Design review of a minibinder against a ChrR-like cupin

The target was a ChrR-like cupin domain-containing protein from a Planctomycetota bacterium, possibly a single domain of it: MDLPDVDWKTTSWPGVRLAFLADRDDGSACVLIDMAPGVSYPEHRHRGVEEVLVVRGSYSDDGGEHLAGSFQRNEADTSHHPVAGPDGALLLAWSDQGIEVLEDSAPTADSVAGAADGE

The starting design was an 86-residue minibinder: NKLLRIYTEHVELVVDEETGTLYAPTVTRTSLAKPLLEVAELMLILAALFKDDKEVRNNILRNGMDILRAIVEQYEKEEKEEEKQQ

This is the structural model for those sequences.
């Protein structure tokens, strides 16, 4: 798949980049998530429904391994801790209300938008 | 009048350039992954094309996610019907 030029932002999480394709005043956002091989996305709770298509590579969580061309719908108030597979993961996600990071009081992430601390 | 029709190997996609309304009148599949990846690629291309019109871009992306979900739901329905015949 050829991707158009997108505005990748690095995050405070090593090996995780985000590109915000859209956001709306109701708090929803559409994001590309790029995870290097074997990298963790922080454990998080979905504040609303999140829908994810795996564009390239794979990731695993407690629901199993999710390969390219697979689609996942995560209901509000569910949590998971995604880990990218050996070829990394490129994810296309729509988040209705963002996420809440669960690991510690890290200051940068309380939603999908907050996860894109591209400083 | 302002409709684009785009054809990929497995998908016919129609977009209204003024509103970002998006639908897939034809999806041909022998597996689930190929049409989903084709829709995703088109979503990304269209979002980039309309990047300066936030309402249209946002609608394309939201409607695209709805199309992805609809394809999955239809595939799962067909799989259940096949299991009943076994």
């Amino acid at each position: 798949m050829d991707l158009p030029d997108v505005d990748w932002k690095t995050t405070s999480w090593p090996g995780v980049r985000l590109a915000f394709l859209a956001d709306r005043d109701d708090g929803s956002a559409c994001v590309l998530i790029d995870m290097a091989p074997g990298v963790s996305y922080p454990e998080h709770r979905h504040r609303g429904v999140e829908e994810v298509l795996v564009v390239r590579g794979s990731y695993s969580d407690d629901g199993g391994e999710h390969l390219a061309g697979s689609f996942q719908r995560n209901e509000a108030d569910t949590s998971h801790h995604p880990v990218a597979g050996p070829d990394g993961a490129l994810l296309l996600a729509w988040s209705d209300q963002g996420i809440e990071v669960l690991e510690d009081s890290a200051p940068t992430a309380d939603s999908v938008a907050g996860a894109a601390d591209g400083e | 009048n302002k409709l684009l029709r785009i054809y990929t190997e497995h998908v016919e996609l129609v977009v209204d350039e003024e509103t970002g309304t998006l639908y897939a009148p034809t999806v041909t599949r022998t597996s689930l992954a190929k049409p989903l990846l084709e829709v995703a690629e088109l979503m990304l291309i269209l979002a980039a094309l309309f990047k300066d019109d936030k309402e249209v871009r946002n609608n394309i992306l939201r409607n695209g996610m709805d199309i992805l979900r609809a394809i999955v739901e239809q595939y799962e329905k067909e799989e259940k019907e096949e299991e009943k015949q076994q």

The site was a largely hydrophobic strand surface formed by the target's Leu21, Cys30, Leu32, Leu53, Val55, Phe71, Leu92 and Trp94. It also included charged residues, among them Asp23, Arg24, Glu51 and Arg73, and the N-terminal Met1 and Pro4. The binder met it with two helices. All structures and binding effects described here were inferred by computation, not observed in experiments.

Each step edited the baseline, meaning the best design up to that point. Residues below belong to the binder unless assigned to the target.

Step 1. Leu36Thr and Leu68Tyr replaced leucines that both touched target Leu53, with Leu68 also reaching target Phe71. The predicted effect was reduced engagement relative to the baseline. Tyr68 kept its partners and hydrogen-bonded to the backbone of target Gly69, but Thr36 left target Leu53. The shorter, polar threonine may have given up more packing than the new bond repaid.

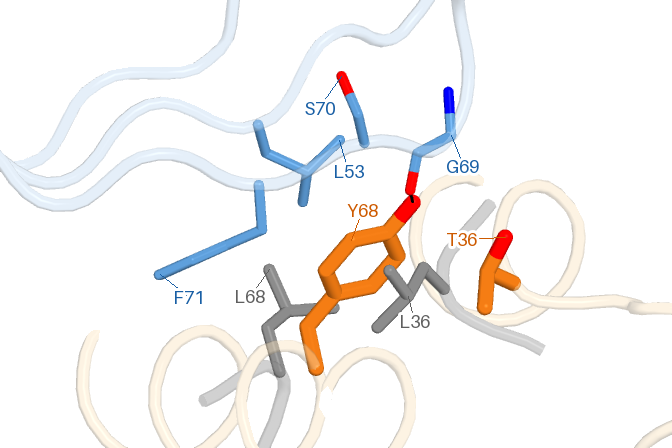
Leu68Tyr and Leu36Thr beside target Leu53, Gly69 and Phe71, with old side chains in gray, new ones in orange and target residues in blue. Each close-up shows one of several predicted models, with close polar atoms joined by dashes; the discussion ignores those that don't recur across predictions.

Step 2. Leu36Tyr changed the same contact with target Leu53, while Arg69Lys replaced a residue that salt-bridged target Glu51 and lay against target Phe71, near the like-charged Arg73. Under these edits, interaction was predicted to be strongly disfavoured. Lys69 preserved the arginine's contacts, whereas Tyr36 moved to target Gly69. Losing the leucine pairing again seemed a plausible cost, though the lysine could also have contributed.

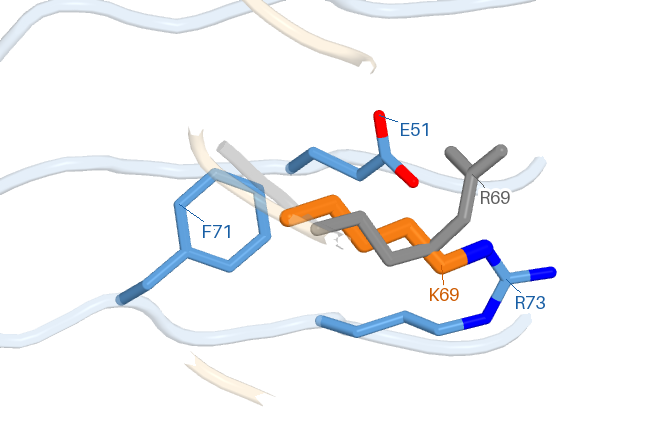
Arg69Lys with target Glu51, Phe71 and Arg73.

Step 3. Arg57Val altered a residue that touched target Leu21 and hydrogen-bonded to its backbone, and Leu68Ile altered the contact with target Leu53 and Phe71. Predicted affinity stayed about level with the baseline, which was retained. Val57 only grazed target Leu21, and Ile68 held only target Phe71. The lost contacts therefore appeared dispensable, at least in this combination.

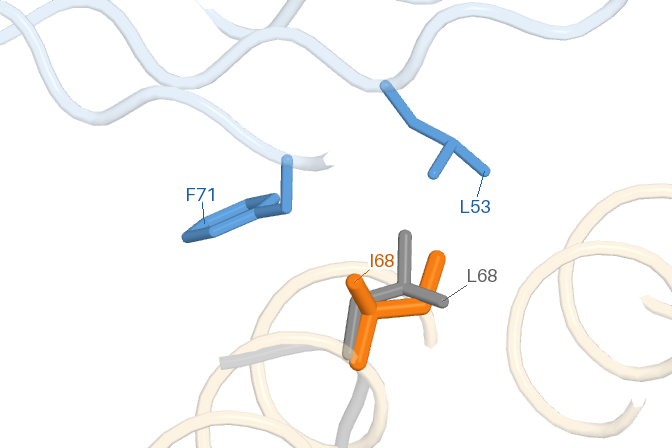
Leu68Ile with target Leu53 and Phe71.

Step 4. Lys51Phe changed a loop residue with no stable target contact. Asn58Val changed one that touched target Ala22 and Arg24 and hydrogen-bonded to the backbone of target Asp23. Set against the baseline, modelled binding was far inferior, and the binder could not be placed reliably. Valine cannot make that hydrogen bond and suits helices poorly, but an exposed phenylalanine might also have disturbed the loop.

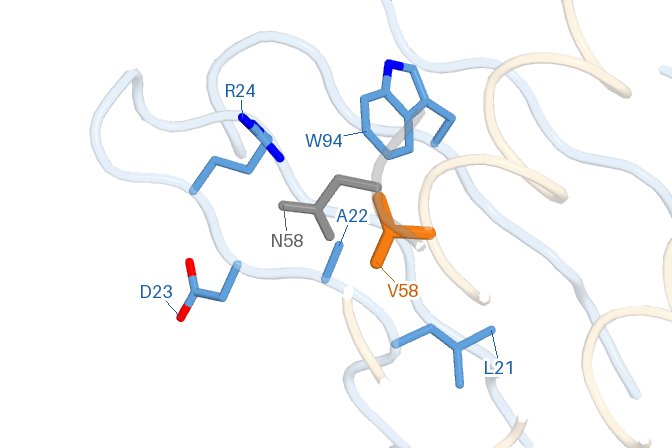
Asn58Val with target Leu21, Ala22, Asp23, Arg24 and Trp94.

Step 5. Leu44Glu and Ala48Val changed residues that both touched target Pro4, with Leu44 also meeting target Leu32. Computed engagement fell far below the baseline. Val48 still reached target Pro4, but Glu44 kept only target Leu32, and Asn58 lost its backbone hydrogen bond. A carboxylate among hydrophobic side chains was the likeliest problem, since it must shed water without gaining a partner.

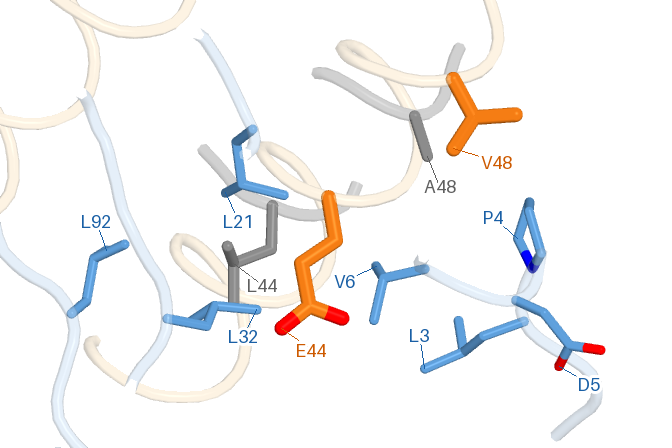
Leu44Glu and Ala48Val with target Pro4, Leu21, Leu32 and Leu92.

Step 6. Ala33Ser and Ala48Leu replaced alanines lying against target Gly69 and Pro4, respectively. Interaction was predicted to be essentially unaffected, and the baseline stood. Ser33 kept its contact, while Leu48 and Leu44 both switched from target Pro4 to Leu3. The target's N-terminal segment seemed able to accommodate a larger hydrophobic neighbour without rewarding it.

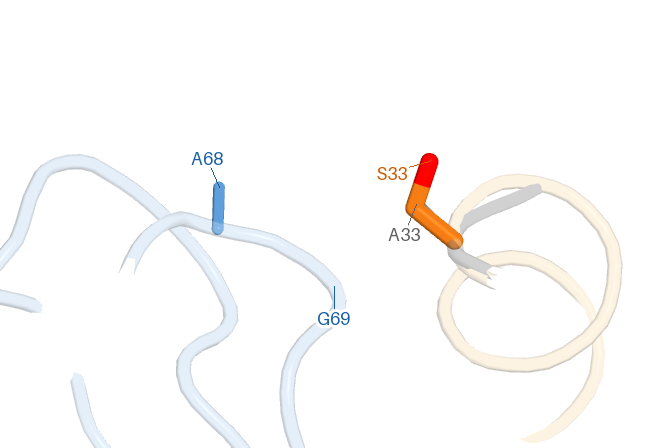
Ala33Ser with target Ala68 and Gly69.

Step 7. Ala33Lys, Leu37Glu and Glu41Ile ran along the first helix, where Ala33 had touched target Gly69, Leu37 target Val55 and Gly69, and Glu41 target Met1. Predicted affinity sank below the baseline. Lys33 moved to target Ala68, Ile41 stayed with target Met1, and Glu37 formed a salt bridge with target Arg56. That probably exposed ion pair may have been a poor exchange for the leucine's packing.

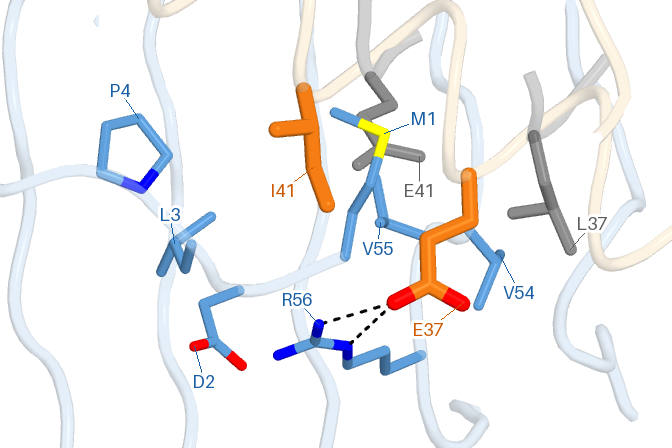
Leu37Glu and Glu41Ile with target Met1, Val55 and Arg56.

Step 8. Leu4Met changed a strand residue without a lasting target contact, and Met65Phe changed one lying against target Glu51, Leu92 and Trp94. Modelled binding proved superior to the baseline, so both edits were carried forward. Phe65 kept the methionine's partners and added target Phe71 and Ala93, while Met4 remained off the interface. The rigid ring probably filled this partly aromatic hollow better, although neither edit was tested alone.

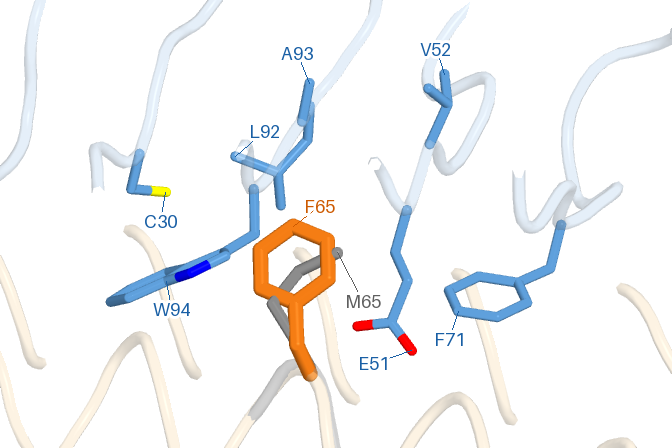
Met65Phe with target Glu51, Phe71, Leu92, Ala93 and Trp94.

Step 9. Ala33Gln and Leu37Trp enlarged residues that touched target Gly69, with Leu37 also covering target Val55. The predicted effect was a large drop in engagement. Gln33 only brushed target Ala68 and Gly69, and Trp37 turned to target Met1. Leu36 also lost target Leu53 and Leu44 lost target Leu32, suggesting that the added bulk kept the first helix from seating closely.

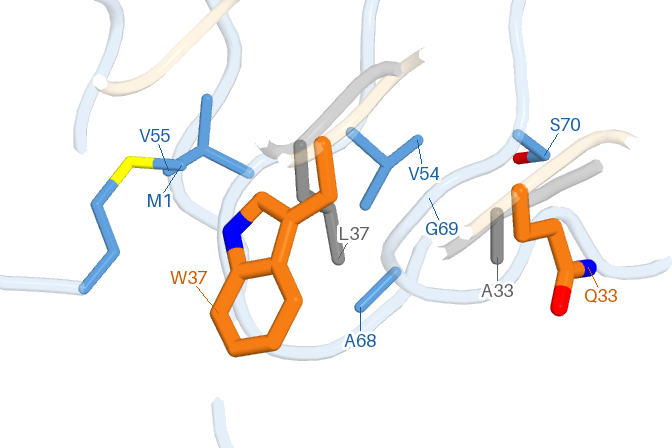
Leu37Trp and Ala33Gln with target Met1, Val55, Ala68 and Gly69.

Step 10. Met43Tyr and Lys54Arg changed residues in marginal contact with target Leu92 and Asp23, respectively, and Arg69Val replaced the partner of target Glu51 and Phe71. Interaction was computed to be disfavoured. Tyr43 settled against target Leu92, and Arg54 salt-bridged target Asp23 and Asp25. However, Val69 lost the bridge to target Glu51, and Leu44 left target Leu32. Those losses may have outweighed the gains.

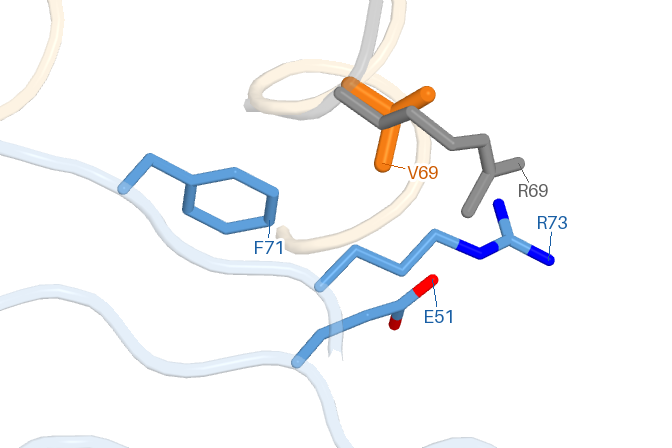
Arg69Val with target Glu51, Phe71 and Arg73.

Step 11. Ala40Lys replaced a residue just within reach of target Leu53 and Leu92, and Glu41Pro replaced the neighbour of target Met1. Expected affinity sank far below the baseline, and no dependable bound arrangement emerged. Either edit could have been responsible: lysine put a long, charged chain over hydrophobic surface, and proline interrupts a helix's backbone hydrogen bonding.

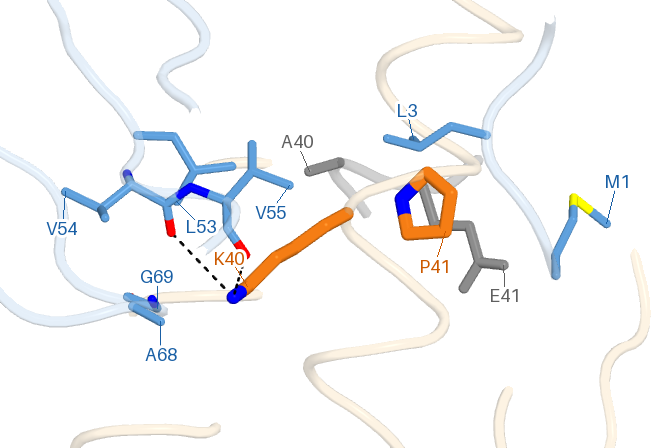
Ala40Lys and Glu41Pro with target Met1, Leu53 and Val55.

Step 12. Leu37Phe changed the contact with target Val55 and Gly69, Leu61Val changed that with target Leu21 and Cys30, and Asn59Val changed a residue with no steady partner. Modelled binding was inferior to the baseline. Phe37 kept its contacts and added target Ala68, Val59 stayed clear, and Val61 traded target Leu21 for Trp94. Valine's shorter reach, or the helical cost of adding two valines, could have explained the decline.

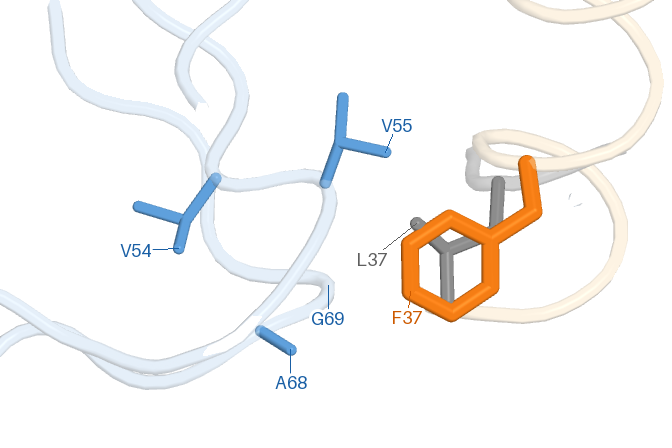
Leu37Phe with target Val55, Ala68 and Gly69.

Step 13. Leu44Ala and Ala48Val changed the residues facing target Pro4, where Leu44 also met target Leu32, and Leu61Asp replaced the contact with target Leu21 and Cys30. Predicted engagement was sharply reduced, and the binder shifted on the target. Ala44 no longer reached target Leu32, Val48 added target Val6, and Asp61 left target Leu21 while salt-bridging Arg24. Removing both leucines probably weakened the hydrophobic anchoring of both helices.

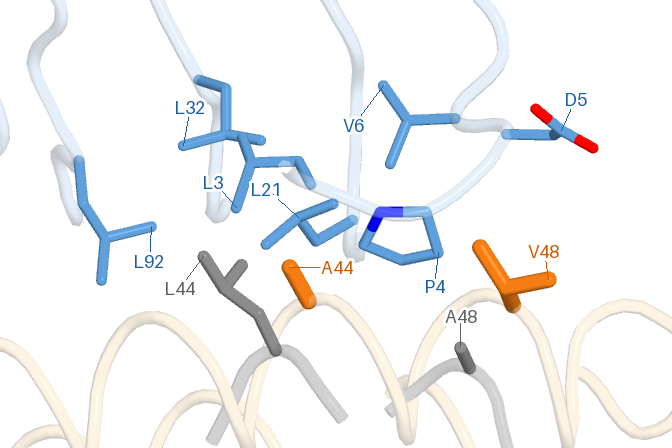
Leu44Ala and Ala48Val with target Pro4, Val6 and Leu32.

Step 14. Leu36Ile, Leu61Arg and Leu68Glu replaced leucines that touched, in turn, target Leu53, target Leu21 and Cys30, and target Leu53 and Phe71. Interaction was predicted to be heavily disfavoured, and the binder's position became uncertain. Bringing two charges onto hydrophobic surface was the most plausible cause, though the isoleucine could not be cleared.

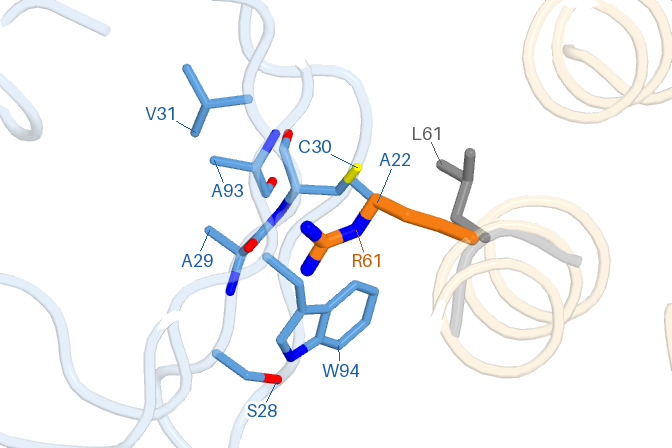
Leu61Arg, with the variant laid onto the earlier design's pose, near target Ala22, Cys30 and Trp94.

Step 15. Phe65Tyr added a hydroxyl to the ring lying among target Glu51, Phe71, Leu92, Ala93 and Trp94, and Arg69Met replaced the residue touching target Glu51 and Phe71. Computed affinity dropped far below the baseline. Tyr65 kept its contacts and hydrogen-bonded to the backbone of target Leu92 and Ala93, while Met69 lost the salt bridge. Burying the hydroxyl may have cost more than its bonds returned, and the missing charge may have added to the loss.

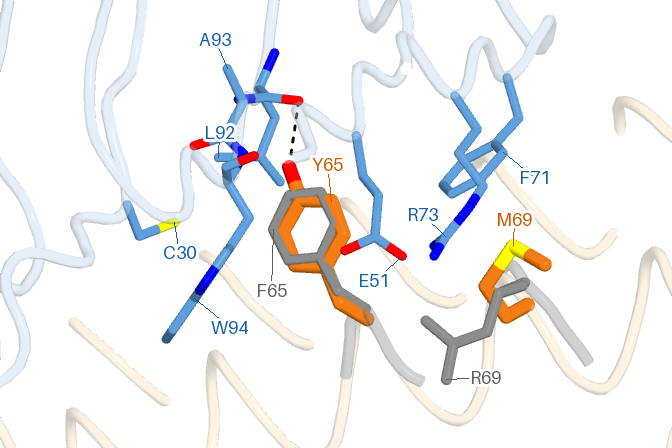
Phe65Tyr and Arg69Met with target Glu51, Phe71, Leu92, Ala93 and Trp94.

Step 16. Leu22Ala in a strand, Pro35Ala in the first helix and Lys84Glu near the C-terminus all changed residues without stable target contacts. Set against the baseline, predicted binding was superior, and all three edits were kept. None of the new residues engaged the target, so contacts did not explain the gain. An effect on the binder's own fold, such as a more regular first helix, was possible.

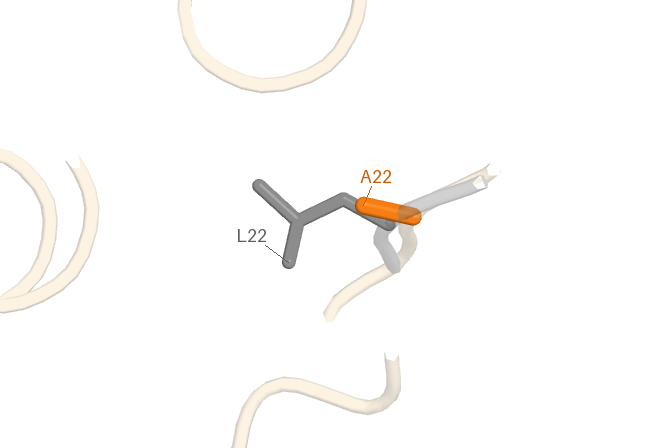
Leu22Ala, with no target residue close enough to be drawn.

The best design carried Leu4Met, Leu22Ala, Pro35Ala, Met65Phe and Lys84Glu. It was predicted to bind far better than the start, with a confidently modelled interface: NKLMRIYTEHVELVVDEETGTAYAPTVTRTSLAKALLEVAELMLILAALFKDDKEVRNNILRNGFDILRAIVEQYEKEEKEEEEQQ

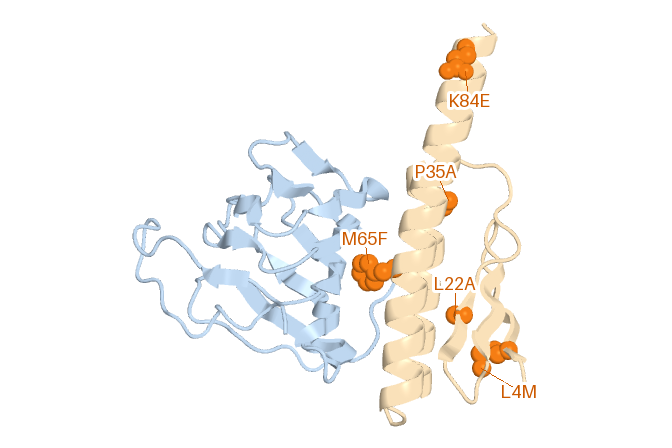
The final complex, with the target in pale blue, the binder in pale orange and side chains that differ from the start as orange spheres.

The predictions favoured close hydrophobic packing across the target's strands. Phenylalanine was preferred at binder position 65, among target Cys30, Phe71, Leu92, Ala93 and Trp94. Leucines suited position 36 against target Leu53, 37 against target Val55, 44 near target Pro4, and 61 against target Leu21 and Cys30. Leu68 and Val72 covered target Phe71, with isoleucine tolerated at 68. Small residues suited positions 33 and 40, while 48 and 57 allowed some variation.

Among polar residues, the predictions favoured keeping Asn58 for its bond to the backbone of target Asp23. They also favoured Arg69, although its salt bridge to target Glu51 was absent from the final model, and its contact with target Phe71 may have mattered too.

They argued against charges on the hydrophobic face, bulk at positions 33 and 37, proline in the middle of the first helix, and giving up packing for new hydrogen bonds or salt bridges. Because edits always came in groups, each of these preferences remained an inference.